Engineer: The surface our binder covers belongs to an N-acetyltransferase from Bacteroidota and spans helices and loops, with both nonpolar and charged side chains.

The target sequence is MKHTRLTDALHRLFYEAWALYEQAFPLEERRPLPWQLEIMPHASYHFEVILQEEELIGILLWWGFDEVRYVEHFATAPALRGKGYGKVILQAFTDRDTRPVLLEVEPPESKVNRRRIRFYERNGFCLNHHFYQQPPYHQGQPPLTLRLMSYPTPITAGEAAAFARRHHPLIYRTAQ

The starting 63-residue minibinder is MTIDEQFTAILEDLREAKNILTKFLYNNNFSPGSEMELEDILEGIIYAYQTTQKEQDKWRKSQ

Predicted structure:
Amino acid sequence: MKHTRLTDALHRLFYEAWALYEQAFPLEERRPLPWQLEIMPHASYHFEVILQEEELIGILLWWGFDEVRYVEHFATAPALRGKGYGKVILQAFTDRDTRPVLLEVEPPESKVNRRRIRFYERNGFCLNHHFYQQPPYHQGQPPLTLRLMSYPTPITAGEAAAFARRHHPLIYRTAQ
Amino acid sequence: MTIDEQFTAILEDLREAKNILTKFLYNNNFSPGSEMELEDILEGIIYAYQTTQKEQDKWRKSQ
């Protein structure tokens, strides 16, 4: 299994990875393509493609900051769901680096959402109950009310607020 | 110009078109319909680049 970071949308793997991204995430959860291209070379941003024997098996889009790794988007190829690839990719990511990991999940109000939360919990993530909102990717859309999950330990409400205050302007262009 | 050099020139022009259209869309506001059409063109340029590069590789291997 090979992890490859793309910094240029003209990389030979980008088109297929972008197609997976568009299939995996609804429009309101996706960065528009021009904005995506502008951030691709940013030193903190990681657009990773995961290959098995030259086949694209997943994407991992994340931000590396001094104090934390933030997973923005994580998806496996639809044909490979339920075969354990998600766990292998996630474990390799958490083991790669000692910095804690943050990611967002929808609140546990549906069976699908609870299943996703349990997946991360089985992999050492903690669900944090603090109020948290993700800024929208599209003008005129409301913020999304979500929950943070953290690895390997819970975070405080102050730490969640500090993350948002410090990094949302870059990630979500909140300071136009 | 050799055939290989012509492939390279096409790739350079596609890269420039991608850069120009990216900045155009990033720095301006369009109606949702127009934004969508222009983003489809941008994605098409990326695909054209990838395909042209594959054809250049194929030609290089046949030499």

How do they meet?

Analyst: Two binder helices lie against target L10, F14, Y15, L33, P34 and L37, with salt bridges to target D8 and E38. Every structure and binding outcome here is computed rather than measured. Each candidate is compared with the parent, meaning the best design so far.

Engineer: Is the K18L/T22M candidate predicted to bind the target more strongly?

Analyst: No, it is predicted to bind more weakly. In the binder's first helix, K18 touches target L10 and L37, while leucine reaches only L10. Methionine at 22 keeps threonine's contacts with target P34 and L37 but loses E38. Either change could be responsible.

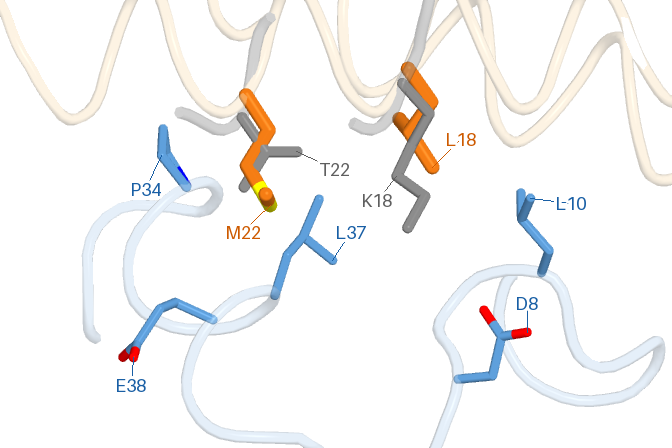
K18L/T22M near target L10, P34, L37 and E38, with old side chains gray, new ones orange and target residues blue. Here and below, any dashes link polar atoms that lie close in one sampled model; some don't hold up in repeat predictions, and the text doesn't count them.

Engineer: Would L25H make a stronger or a weaker candidate?

Analyst: Weaker, the prediction suggests. Both leucine and histidine at this first-helix position rest against target P34, but a polar ring is probably a poorer partner for proline's hydrocarbon surface.

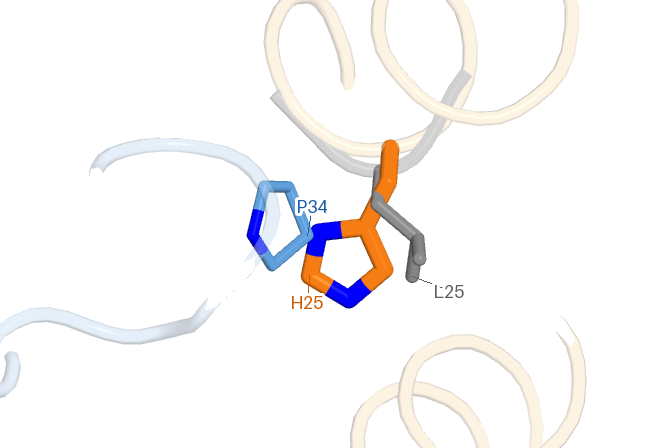
L25H beside target P34.

Engineer: Does R15Y/E43D outperform the parent at binding?

Analyst: No, it is predicted to fall far short, with no reliable bound arrangement. In the parent, binder R15 pairs with target D8 and touches L10, while binder E43, in the second helix, touches target Y15 near E22. Tyrosine cannot form that salt bridge, and aspartate remains negative like target E22, but their effects can't be separated.

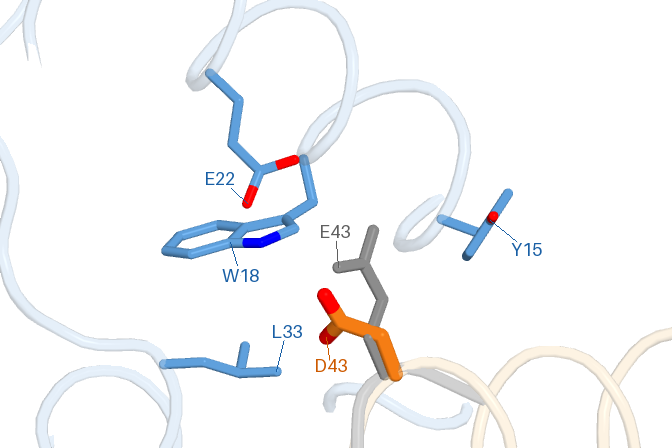
E43D overlaid on the parent's pose, near target Y15, W18, E22 and L33.

Engineer: Is R15N a gain-of-affinity change?

Analyst: No, it reduces predicted affinity. Asparagine still touches target L10, but the salt bridge to target D8 disappears, which suggests that arginine's charge and reach matter.

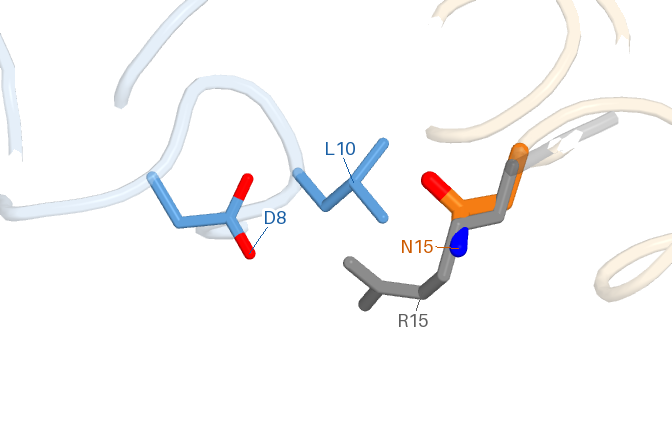
R15N beside target D8 and L10.

Engineer: Would K18R tighten or loosen the grip on the target?

Analyst: Loosen it greatly, as modelled. Lysine lies against target L10 and L37, whereas the arginine candidate can't be placed with confidence. The charge is the same, so the broader tip may fit poorly.

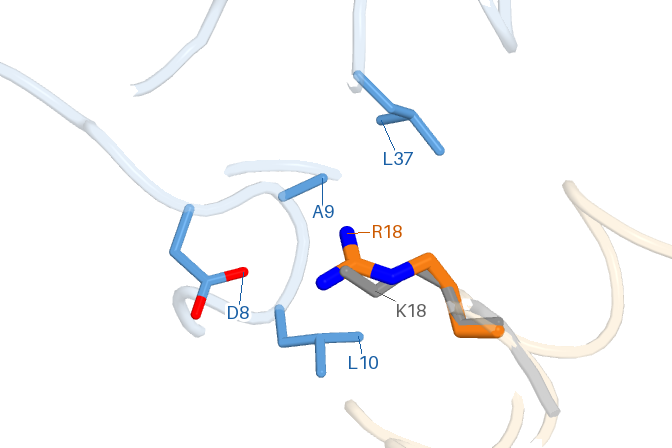
K18R among target D8, A9, L10 and L37.

Engineer: Evaluate how Y26D affects this binder compared with the parent.

Analyst: It is expected to underperform by a wide margin. Tyrosine, late in the first helix, meets target W35, E38 and R173. Aspartate yields no dependable complex, plausibly because it removes the ring and brings negative charge toward target E38.

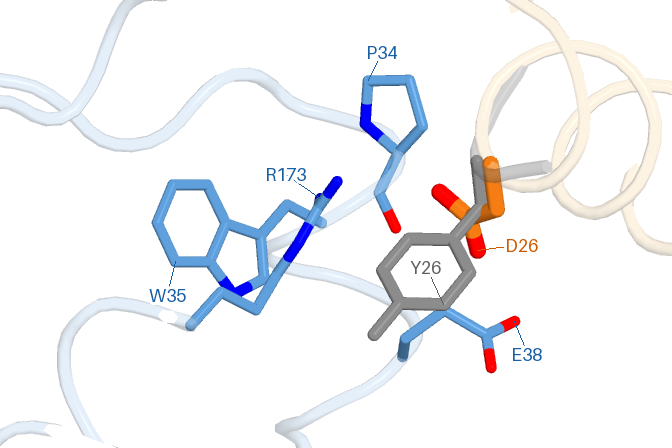
Y26D overlaid on the parent's pose, near target P34, W35, E38 and R173.

Engineer: Is Y26Q/Y49N predicted to bind more strongly?

Analyst: No, computed binding is weaker. Glutamine at 26 touches target P34 and E38 and hydrogen-bonds to R173, but loses W35, and binder T22 and K23 lose some packing. Asparagine at 49, in the second helix, keeps tyrosine's contact with target L10. Lost aromatic packing may explain the result, though neither change is isolated.

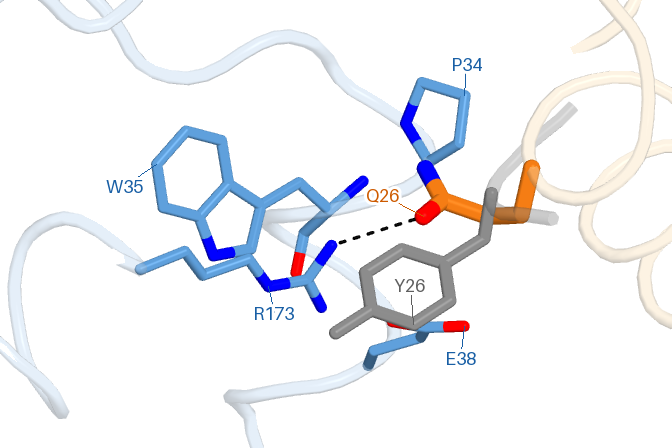
Y26Q beside target P34, W35, E38 and R173.

Engineer: Would L42F be a stronger or a weaker candidate?

Analyst: Far weaker, by prediction. This second-helix leucine nestles against target L33, P34 and L37. With phenylalanine no convincing complex emerges, so the space probably can't take a larger, rigid ring.

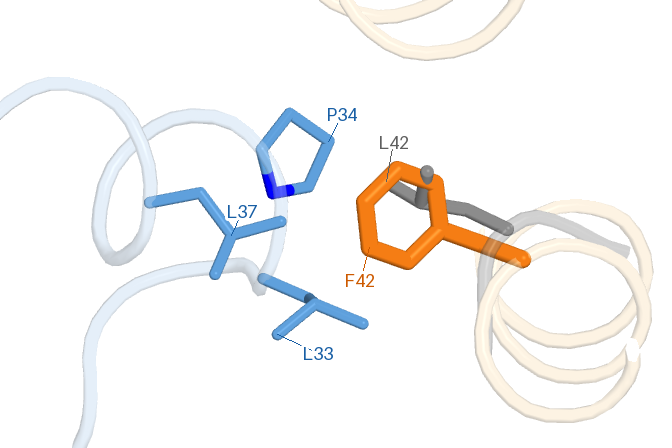
L42F beside target L33, P34 and L37.

Engineer: Does E39L outperform the parent?

Analyst: No, it is predicted to underperform. Leucine keeps this second-helix glutamate's contact with target P34, and binder Y26 gains a backbone hydrogen bond with target R173. However, packing against target F14, Y15 and E38 diminishes elsewhere, perhaps because the binder shifts.

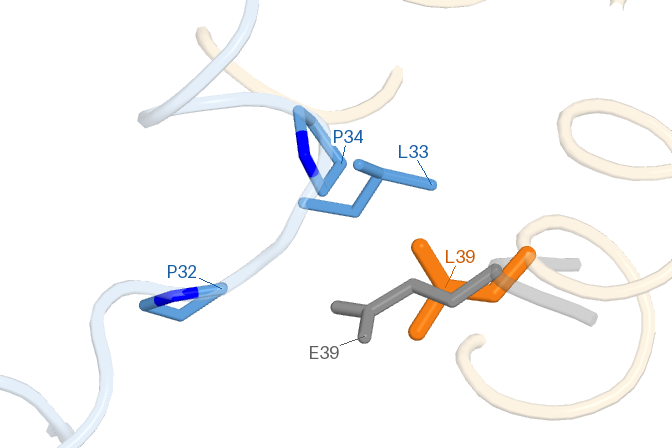
E39L beside target P32, L33 and P34.

Engineer: Does Y26W/I46W bring a gain in affinity?

Analyst: No, predicted affinity drops sharply. In the parent, binder Y26 meets target W35, E38 and R173, and binder I46, in the second helix, fits against target F14, L33 and L37. The candidate has no trustworthy placement, and either tryptophan might be too bulky.

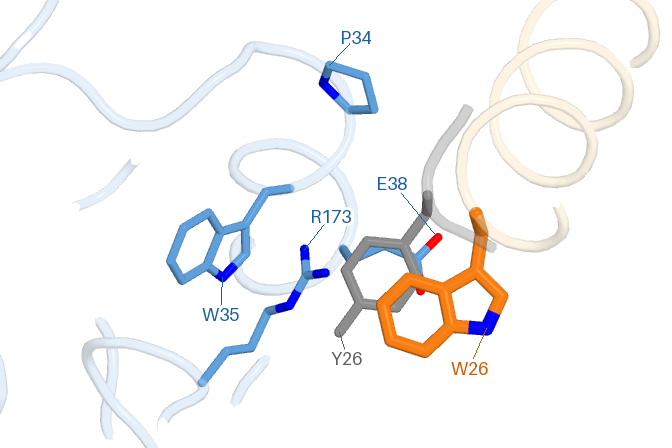
Y26W overlaid on the parent's pose, near target P34, W35, E38 and R173.

Engineer: Would E39M tighten or loosen the grip?

Analyst: It is expected to loosen it. Methionine still touches target P34, but binder K23 loses its packing and salt bridge with target E38. As with leucine, a greasier side chain here seems to cost contacts elsewhere.

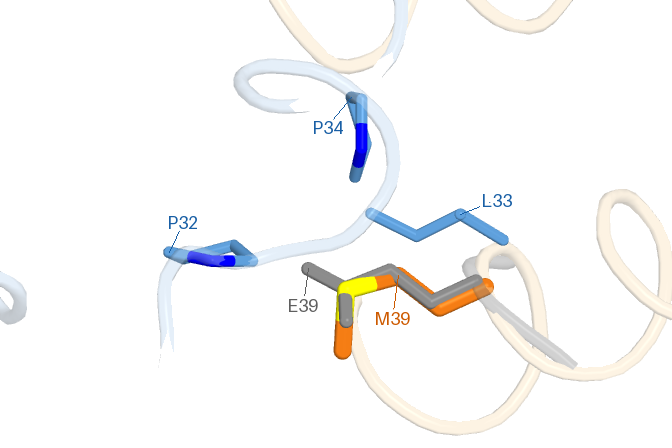
E39M beside target P32, L33 and P34.

Engineer: Evaluate Y49H/Q53D against the parent.

Analyst: It is predicted to outperform it. Histidine at 49 preserves the contact with target L10. A turn further along the second helix, Q53 only grazes target L10 and R12, whereas aspartate forms a salt bridge with R12. That pairing is a plausible reason, though the changes come together. Both carry forward into the new parent.

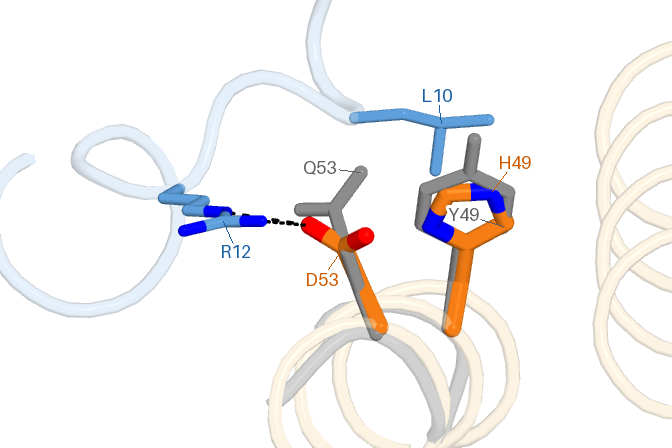
Y49H/Q53D beside target L10 and R12.

Engineer: Is Y47D predicted to bind more strongly than this parent?

Analyst: No, modelled binding weakens. The second-helix tyrosine leans on target Y15, while aspartate finds no lasting partner. Binder E43 and I46 also lose target Y15 and F14, respectively, so the ring may help seat its neighbours.

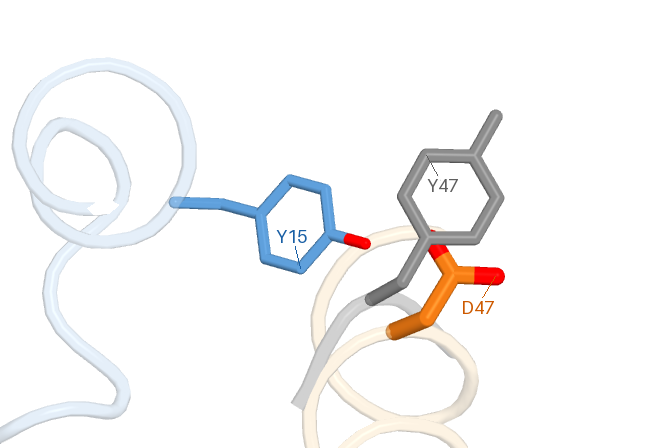
Y47D beside target Y15.

Engineer: Would I46E make a stronger or a weaker candidate?

Analyst: Much weaker, according to the prediction. In this parent, isoleucine sits against target A9, L10, F14 and L33. Glutamate leaves the binder's placement uncertain, probably because burying a charge among nonpolar groups is costly.

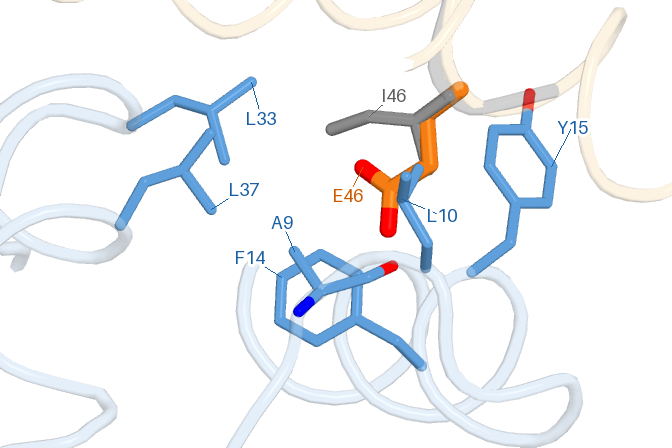
I46E overlaid on the parent's pose, near target A9, L10, F14 and L33.

Engineer: Does E43S/D53T outperform the parent?

Analyst: No, they are predicted to perform alike, so the parent stays. Serine at 43 only brushes target Y15 and L33, but removes a negative charge near target E22. Threonine at 53 gives up the salt bridge to target R12, and binder D57 loses its own bridge to that arginine. Relief at one site may offset loss at the other.

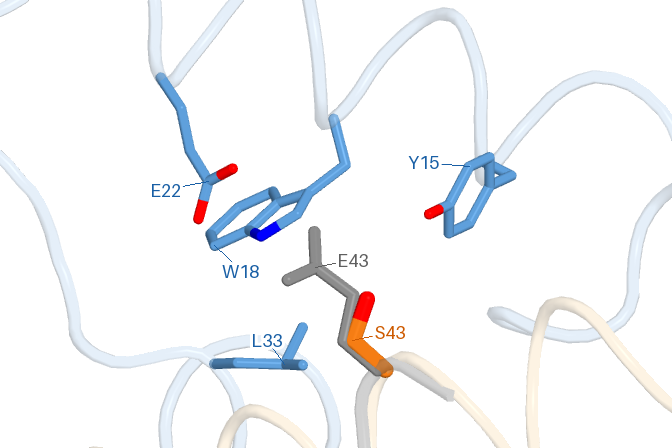
E43S near target Y15, W18, E22 and L33.

Engineer: On the current parent, is E39L a gain-of-affinity change?

Analyst: No, computed affinity falls steeply. Glutamate touches target P34 as before, but this time the leucine candidate has no reliable bound structure. The contacts don't explain the larger penalty.

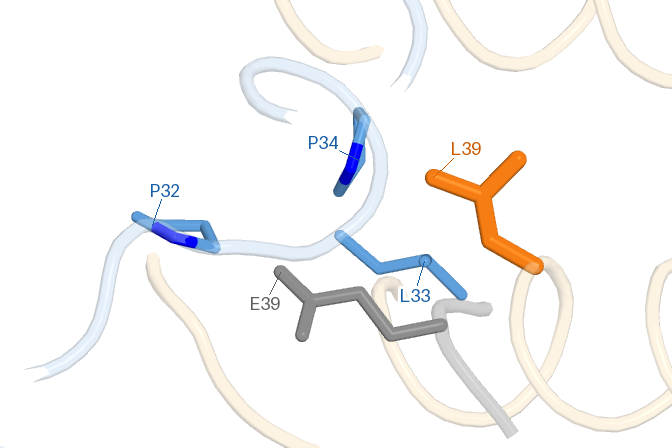
E39L overlaid on the parent's pose, near target P32, L33 and P34.

Engineer: Would E43K tighten or loosen the grip?

Analyst: Tighten it, as modelled. Glutamate touches target Y15 but sits near the like charge of target E22. Lysine forms a salt bridge with E22 and lies against target L33, although binder I46 loses its L33 contact. Turning repulsion into attraction probably explains the gain, and E43K joins the parent.

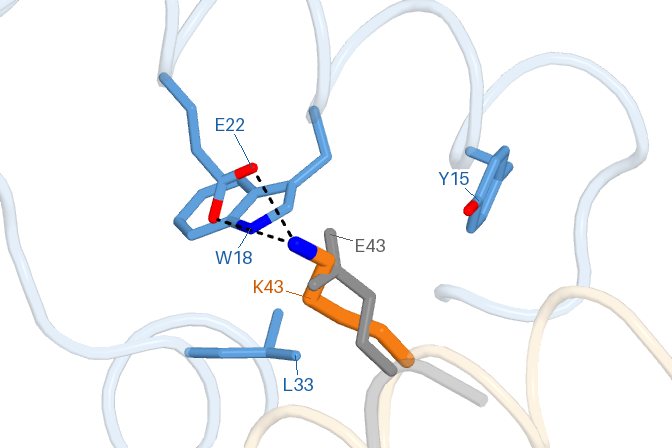
E43K near target Y15, W18, E22 and L33.

Engineer: Evaluate how T2S/E55L compares with that parent.

Analyst: It is expected to underperform. Neither binder position 2, in a loop, nor 55, in the second helix, touches the target consistently before or after. Binder K54 gains contact with target R12, while binder K23 and Y26 lose target E38 and P34, respectively. How the changes would cause this is unclear.

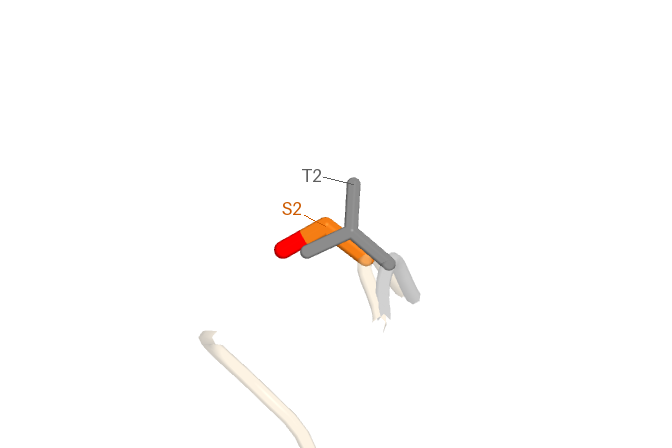
T2S, with no target residue close enough to show.

Engineer: Is Y26H predicted to bind more strongly?

Analyst: No, predicted binding is weaker. Tyrosine spans target P34, W35, E38 and R173, while histidine keeps only E38, adding a hydrogen bond to it. Binder K23 also loses its salt bridge there. The smaller ring apparently covers too little surface.

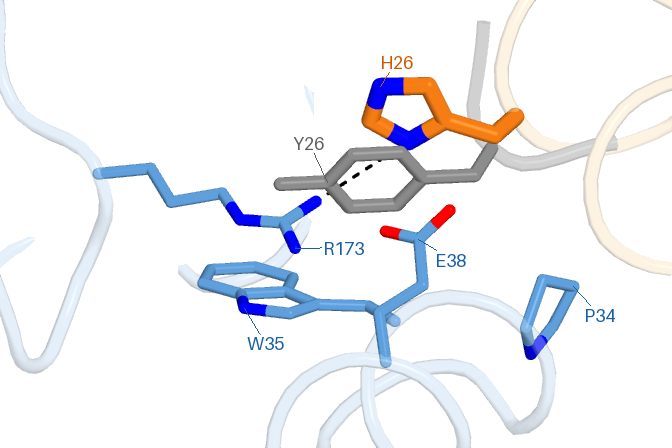
Y26H beside target P34, W35, E38 and R173.

Engineer: Which design ranks highest overall?

Analyst: The one carrying E43K/Y49H/Q53D. Its predicted binding is far better than the starting design's, and its interface is modelled with confidence.

Its sequence is MTIDEQFTAILEDLREAKNILTKFLYNNNFSPGSEMELEDILKGIIYAHQTTDKEQDKWRKSQ

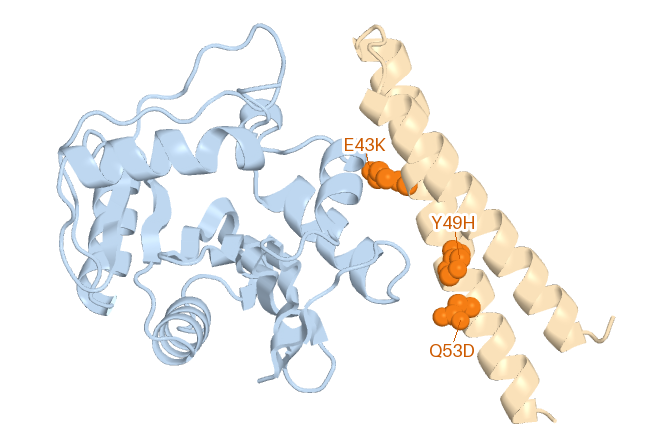
The final complex, with the target pale blue, the binder pale orange and the E43K/Y49H/Q53D side chains as orange spheres.

Engineer: So what does this target want from a binder?

Analyst: The predictions favor medium-sized nonpolar side chains at the centre: binder L42 against target L33, P34 and L37, binder I46 against target A9, L10 and F14, and binder L25 against target P34. They favor tyrosine at binder 26, across target W35 and its neighbours, and at binder 47, against target Y15.

Around that core they favor complementary charges, with binder R15, K23 and K43 facing target D8, E38 and E22, respectively, and binder D53 and D57 facing target R12. Binder K18 and E39 also fare better than their replacements. The things to avoid, by these predictions, are extra bulk in the core, acids at binder 26, 46 or 47, greasy replacements at binder 39, and negative charge beside target E22.